# Side-chain swaps in a minibinder against 6-pyruvoyl tetrahydropterin synthase

An arginine on a strand, flanked by a phenylalanine and a glutamate-bearing loop, marked the binding site on 6-pyruvoyl tetrahydropterin synthase from Methanomassiliicoccales. All structures and outcomes here were computed, not measured, and real binding may differ.

Target: MTLFETGLSMTMRSRHYLPQGTSFEREEHFHDYTVEAIVRGSQVDESGYLIDITALRRALGSVLERYRGNVLNDLPEFSSRSPTMENLAVEIWRGVSQALGDARGRTLTIRIWEDESAWACFEDEMR

Starting 85-residue binder: GTKTLNAFVEPEKDKETGEEYASIEVRLGGGKPKNKAEVPIKFKNDKAVQLRLKVPEDATEEEIQKAAKKLADEALKEFEKLQNQ

Modelled complex:
């Protein structure tokens, strides 16, 4: 029973290496990621909004600044997990959900494209 | 075996002066840069370049430094081509 969906995307260039990948993947490289943040829910407020899009933009932008221009493997959240698109999606989800504050009952989806065709996502209900 | 040099050229803008430049970095694996430079250049887009070069496992530090400089020059040329598209 999901009636409304609001979302946006941003680009983010960052570097990583994946020790269990192919020879190409094991060497440091960058991607120009496209990160989509999509909020779904059954209700809008008295002004007709599911979520404040300016707040969502600020939240995603703030989270992505942590990763932009860095080698993801050097960040503490990736010390025991490789910075795959899947794991990065989880971390961005956590950061955006926290930055939005009280968003109970709404679902947040983070989808990360590493190029024009390949993506991974993480979706969960916000608390 | 071989070792891999990784060159990166990215558009940057000085936050205080607004000066635009190409930020160039060449690394051997995950270590400190073997070559690093900032080259003033006006850019038309945010595209970046990454190039790789394999060097022999037994390459000397002098050989690695020369290869890194050559790779940096090649990456900058490619970056400049992307700015003219």
């Amino acid at each position: 029973m999901t009636l409304f969906e609001t979302g946006l995307s941003m680009t983010m260039r960052s570097r990583h290496y994946l020790p269990q990948g192919t020879s190409f993947e094991r060497e440091e490289h960058f991607h120009d990621y496209t990160v989509e943040a999509i909020v779904r829910g059954s209700q809008v407020d008295e002004s007709g909004y599911l979520i404040d899009i300016t707040a969502l933009r600020r939240a995603l932008g703030s989270v992505l600044e942590r990763y932009r221009g860095n080698v993801l493997n050097d960040l503490p959240e990736f010390s025991s997990r490789s910075p795959t698109m899947e794991n990065l999606a989880v971390e961005i989800w956590r950061g955006v959900s926290q930055a939005l504050g009280d968003a109970r009952g709404r679902t947040l989806t983070i989808r990360i494209w590493e190029d024009e065709s390949a993506w991974a996502c993480f979706e969960d209900e916000m608390r | 075996g071989t070792k891999t040099l990784n060159a990166f050229v990215e558009p940057e803008k000085d936050k205080e002066t607004g000066e635009e430049y190409a930020s160039i970095e060449v690394r051997l694996g995950g270590g400190k840069p073997k070559n690093k430079a900032e080259v003033p250049i006006k850019f038309k887009n945010d595209k970046a370049v990454q190039l790789r070069l394999k060097v022999p496992e037994d390459a000397t530090e002098e050989e690695i430094q020369k290869a890194a400089k050559k790779l940096a020059d090649e990456a900058l040329k490619e970056f400049e081509k992307l700015q003219n598209q």

Binder Glu10 and Glu25 formed salt bridges with that arginine, target Arg15, while binder Phe8 lay against target Arg15, Glu28, His29 and Phe30. Each candidate carried swaps in the binder and was compared with the parent sequence, the best design up to that point.

## Glu10→Arg + Gln50→Glu

These swaps, when placed in the parent sequence, shifted predicted binding sharply for the worse, leaving no reliable pose. Binder Glu10 had paired with target Arg15, which an arginine would probably repel. Binder Gln50 had rested on target His29 and Phe30, hydrogen-bonding to the latter's backbone; glutamate lacks its amide donor.

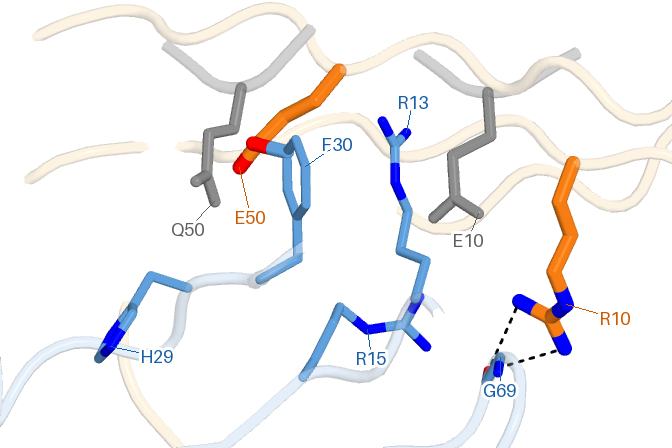
Gln50→Glu and Glu10→Arg near target Arg13, Arg15, His29 and Phe30, with old side chains gray, new ones orange and target residues blue. The close-ups each come from a single predicted structure, whose polar contacts are dashed; the description keeps to bonds found in a majority of the models.

## Pro11→Lys + Arg52→His

By the model's reckoning, this candidate was a weaker binder than the parent sequence. Binder Arg52 had hydrogen-bonded to the backbone of target Phe24, Glu27 and Glu28, whereas the shorter histidine only leaned on Phe24. Binder Asn6 also lost its hydrogen bond to target Glu27, and Lys11 gave up proline's faint touch on target Arg13. A new salt bridge from binder Glu10 to that arginine apparently did not compensate.

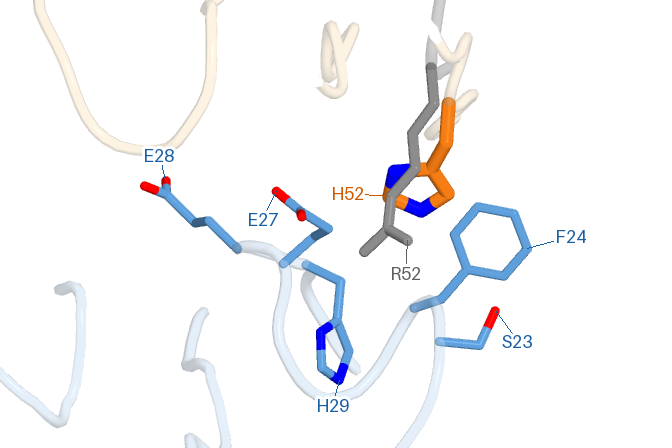
Arg52→His near target Phe24, Glu27 and Glu28.

## Glu10→Gln + Asp46→Phe + Ala48→Asn + Arg52→Lys

Predicted binding here was far weaker than that of the parent sequence, and the binder could not be placed with confidence. Glutamine removed a charge facing target Arg15, and lysine offered fewer hydrogen-bond donors than arginine. In a binder loop, Asp46 had made a backbone hydrogen bond with target Arg13, and Ala48 had nestled against target Arg13 and Phe30. Any of these swaps could have mattered.

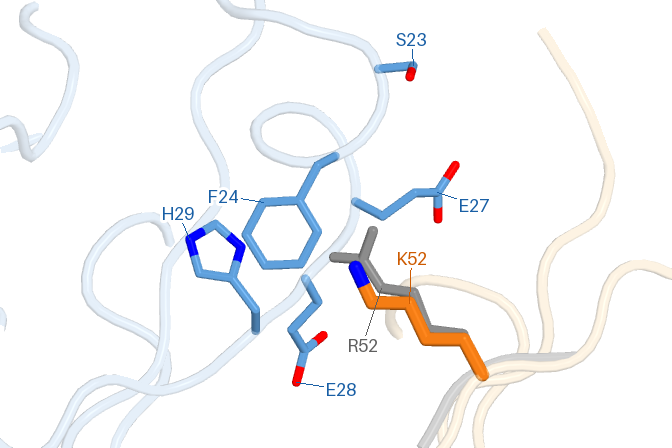
Arg52→Lys, laid onto the earlier pose, near target Phe24, Glu27 and Glu28.

## Ile24→Val + Gly29→Ser

This pair shifted predicted binding favorably, and the candidate became the parent sequence. Binder position 24 had no lasting target contact with either side chain. Ser29 put a hydroxyl into a binder loop and just brushed target Glu27, too little to explain the gain clearly.

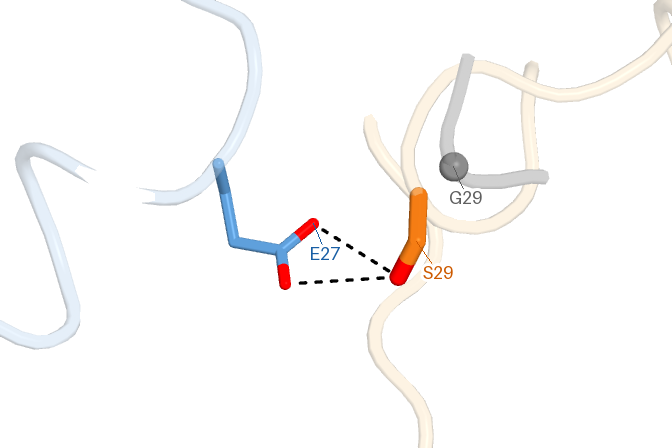
Gly29→Ser beside target Glu27.

## Lys15→Pro + Glu25→Asp + Asn35→Leu + Phe43→Pro

The model rated this candidate a much weaker binder than the parent sequence and found no convincing pose. Of the four binder residues, only Glu25 had steadily contacted the target, and the shorter aspartate may have struggled to reach target Arg15. The prolines might also have distorted the binder's loops.

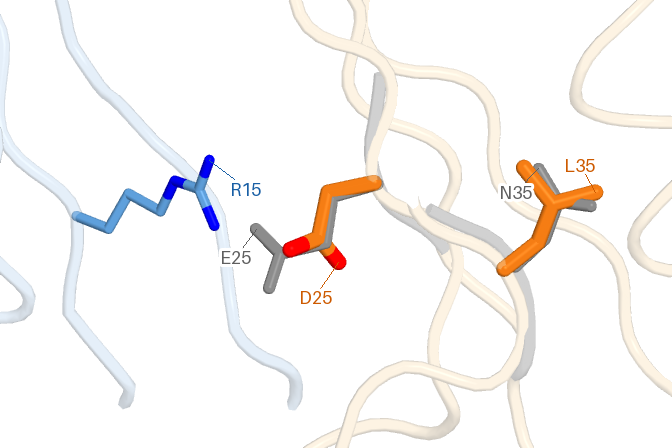
Glu25→Asp and Asn35→Leu, laid onto the earlier pose, with target Arg15.

## Glu12→Lys + Arg27→Leu + Leu28→Glu + Asn35→Tyr

Computed binding was stronger than that of the parent sequence, so all four swaps were carried forward. Binder Arg27 had held a positive charge close to target Arg15. Neutral leucine, which grazed target Arg15 and Glu28, plausibly relieved that repulsion, though it was never tested alone. The other three positions made no steady contact, and binder Arg52 lost its hydrogen bond to the backbone of target Glu27.

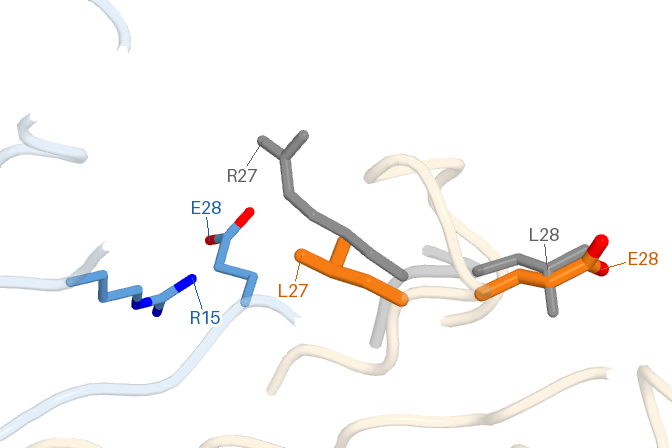
Arg27→Leu and Leu28→Glu near target Arg15 and Glu28.

## Asn6→Arg + Ser29→Pro + Asn45→Ser + Arg52→Pro

In the parent sequence, these swaps greatly weakened predicted binding and left the pose uncertain. Binder Asn6 and Ser29 had both hydrogen-bonded to target Glu27, and binder Arg52 to the backbone of target Phe24; binder Asn45 had no stable contact. Proline could supply none of these bonds and probably strained the strand at position 52.

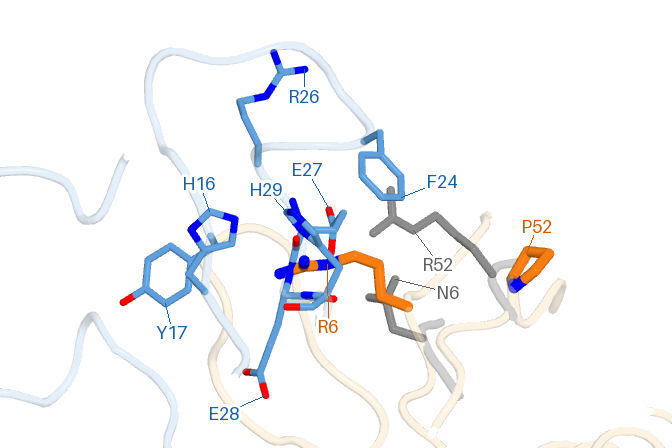
Asn6→Arg and Arg52→Pro, laid onto the earlier pose, near target Phe24, Glu27 and Glu28.

## Glu10→Asp + Ala48→Leu

As modelled, this candidate bound far more weakly than the parent sequence, with no dependable pose. Aspartate kept the charge but shortened the reach toward target Arg15. Leucine may have crowded target Arg13 and Phe30, where alanine's methyl group had fitted.

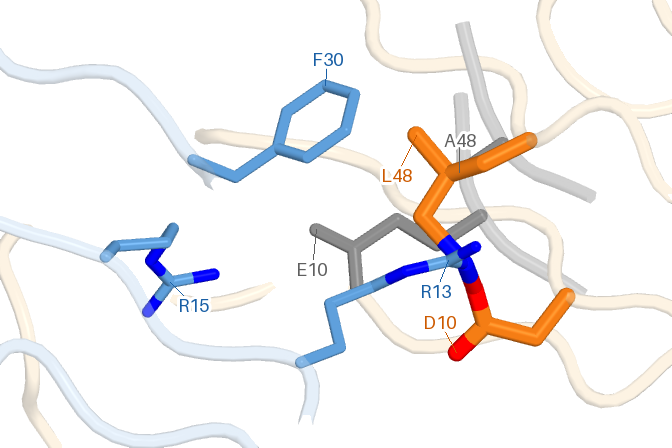
Ala48→Leu and Glu10→Asp near target Arg13, Arg15 and Phe30.

## Thr4→Asp + Glu10→Gln

Binding was predicted to fall well below that of the parent sequence, and no clear pose emerged. Binder Thr4 had rested against target Glu27, where aspartate would bring like charges together. Glutamine kept glutamate's length but could not form its salt bridge with target Arg15.

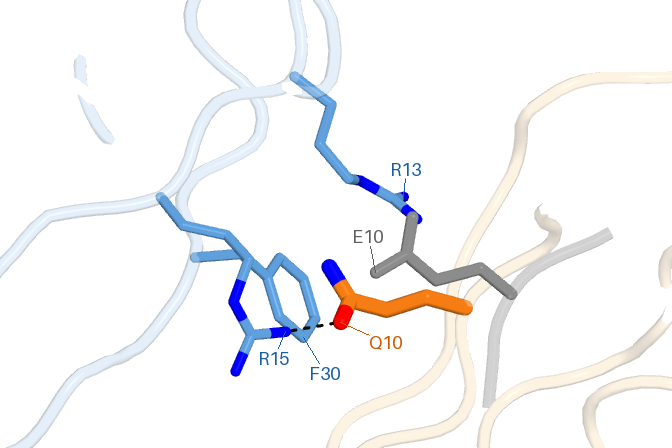
Glu10→Gln near target Arg13, Arg15 and Phe30.

## Phe8→Lys + Asp46→Gln

These swaps pushed modelled binding steeply down and left the binder without a settled position. The ring of binder Phe8 had covered the middle of the site. Lysine lacked that flat surface and would probably have repelled target Arg15. The bond from binder Asp46 to target Arg13 involved backbone, so glutamine's role was less clear.

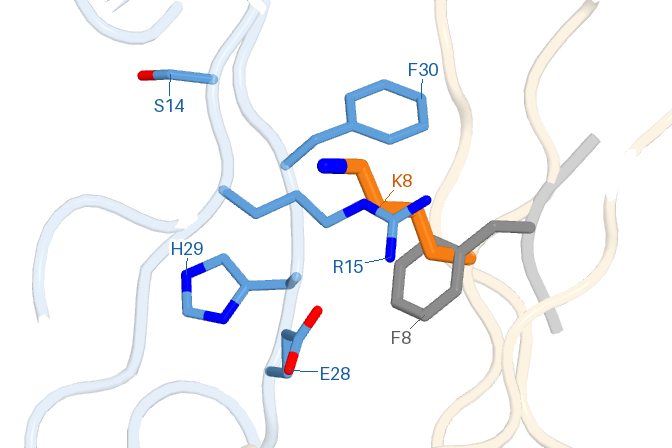
Phe8→Lys, laid onto the earlier pose, near target Arg15, Glu28, His29 and Phe30.

## Lys34→Tyr + Lys42→Glu

The model judged this candidate a stronger binder, and it became the parent sequence. Neither binder position held a target contact before or after, so any effect was presumably indirect. Elsewhere, binder Ser29 settled against target Glu27 and Glu28 and gained a hydrogen bond to the latter's backbone.

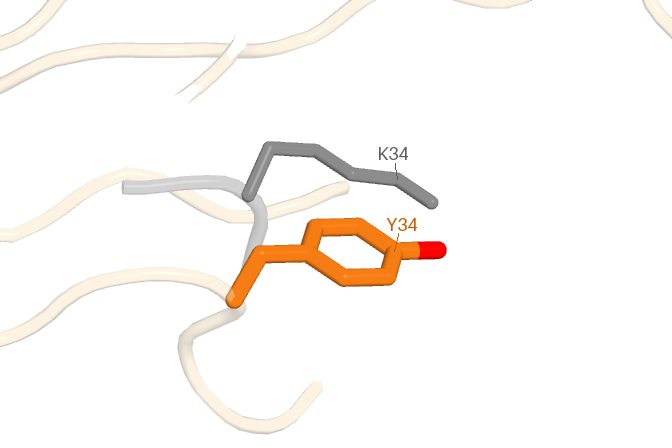
Lys34→Tyr, with no target residue close enough to draw.

## Asn6→Met + Ala48→Glu

Expected binding was much weaker than that of the parent sequence, with no trustworthy pose. Binder Asn6 had by then only skimmed target Glu27 and Glu28. Glutamate at position 48 might have paired with target Arg13, but perhaps fitted poorly in alanine's place against target Phe30.

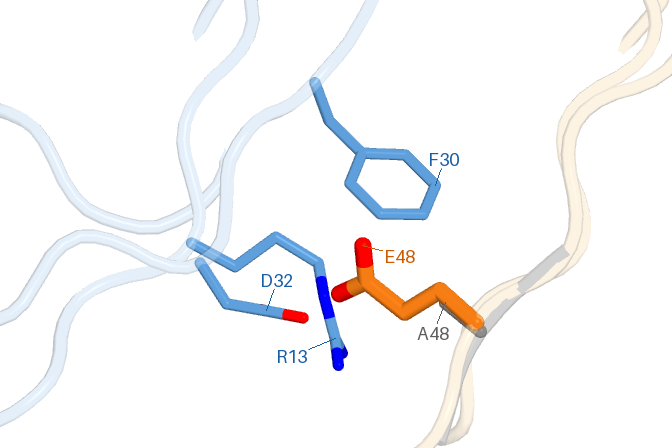
Ala48→Glu, laid onto the earlier pose, near target Arg13, Phe30 and Asp32.

## Leu27→Val + Ala48→Ser

This pair shifted predicted binding strongly downward, and the pose became doubtful. Binder Leu27 had made only glancing contact with target Arg15 and Glu28. Serine is scarcely larger than alanine, so if position 48 was responsible, polarity beside target Phe30 may have mattered as well as size.

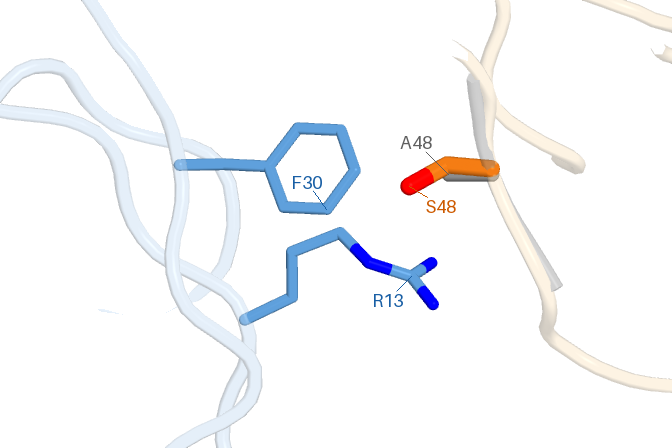
Ala48→Ser, laid onto the earlier pose, near target Arg13 and Phe30.

## Glu25→Gln + Ser29→Gly + Ala48→Leu + Arg52→Asn

By prediction, this candidate was a far poorer binder than the parent sequence and had no assured pose. Glutamine removed a charge facing target Arg15, and leucine added bulk beside target Phe30. Glycine dropped the serine side chain from beside target Tyr17, Glu27 and Glu28. Asparagine was probably too short to copy arginine's bonds to the backbone of target Phe24 and Glu27.

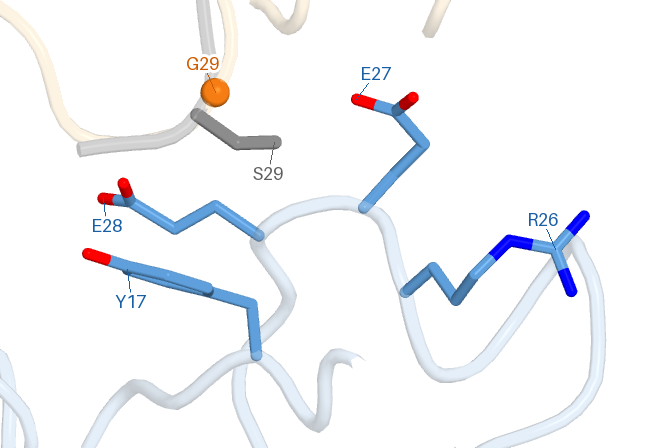
Ser29→Gly, laid onto the earlier pose, near target Tyr17, Glu27 and Glu28.

## Glu25→Ala + Ala48→Glu

Computed binding lay far below that of the parent sequence, and the model could not settle on a pose. Alanine could not replace binder Glu25's salt bridge with target Arg15, and a new glutamate facing target Arg13 and Phe30 evidently did not make up for it.

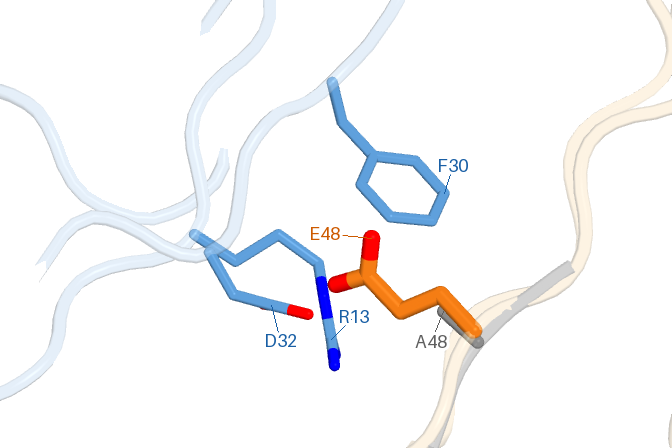
Ala48→Glu, laid onto the earlier pose, beside target Arg13 and Phe30.

## Gly30→Lys + Val49→Trp

Introducing these swaps cut predicted binding heavily and gave no credible pose. Binder Gly30 had made a backbone hydrogen bond with target Glu28, possibly through a loop shape that suited glycine. Binder Val49 had only lightly touched target Phe30, and tryptophan may have been too bulky there.

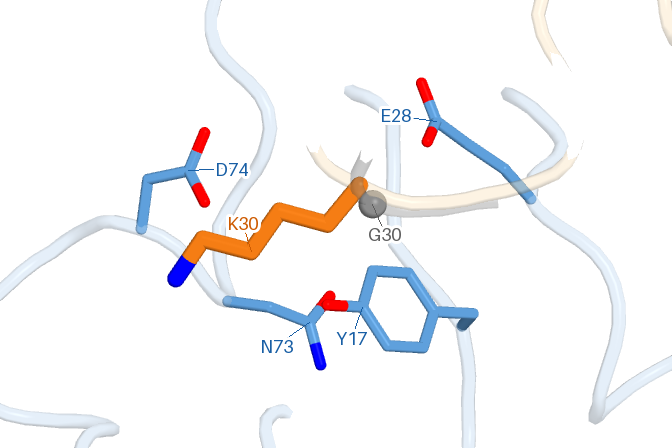
Gly30→Lys, laid onto the earlier pose, near target Tyr17, Glu28 and Asp74.

## Asn6→Leu + Ala48→Leu

In the model, this candidate was a much weaker binder than the parent sequence and lacked a well-defined pose. One leucine replaced a polar residue at the edge of target Glu27 and Glu28. The other again displaced alanine beside target Arg13 and Phe30, perhaps spoiling a close fit.

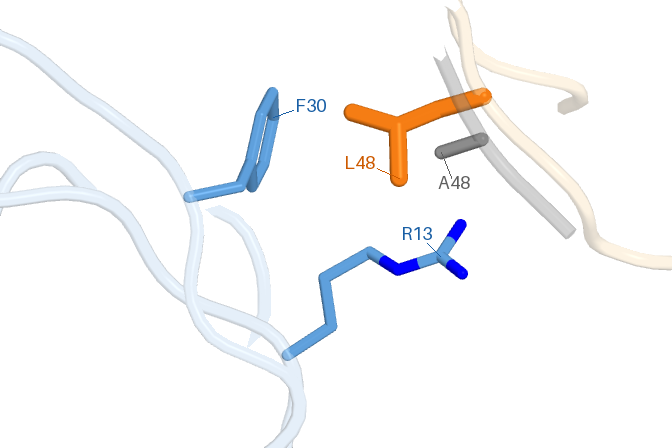
Ala48→Leu near target Arg13 and Phe30.

## What this target wants from a binder

The best design combined Glu12→Lys + Ile24→Val + Arg27→Leu + Leu28→Glu + Gly29→Ser + Lys34→Tyr + Asn35→Tyr + Lys42→Glu. It was predicted to bind far better than the starting binder, through a confidently modelled interface.

Final binder: GTKTLNAFVEPKKDKETGEEYASVEVLESGGKPYYKAEVPIEFKNDKAVQLRLKVPEDATEEEIQKAAKKLADEALKEFEKLQNQ

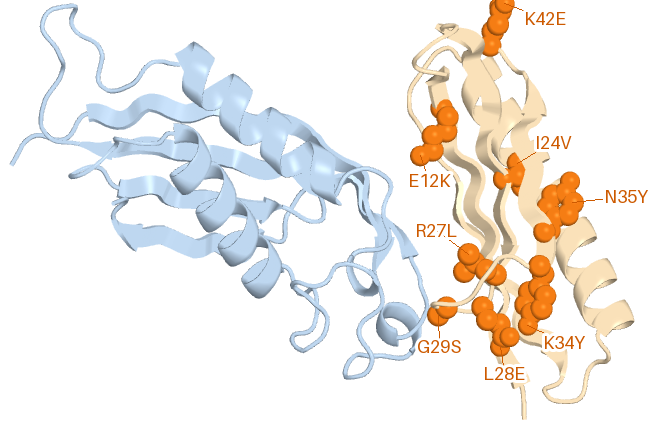
The final complex, with the target pale blue, the binder pale orange and side chains that differ from the start as orange spheres.

Since swaps always came in groups, each position's preference remained an inference. Around target Arg15, the predictions favored full-length glutamates at binder positions 10 and 25, an aromatic ring at 8 and neutral leucine at 27. Beside target Arg13 and Phe30, they favored the binder's small, nonpolar Ala48, flanked by Asp46 and the amide of Gln50. Along target Phe24, Glu27 and Glu28, they favored binder Thr4, the hydroxyl of Ser29, flexible Gly30 and the long, hydrogen-bonding Arg52.

The predictions argued against positive charge near target Arg15, shortening or neutralizing its glutamate partners, replacing binder Arg52, and putting anything bulkier or more polar than alanine at binder position 48.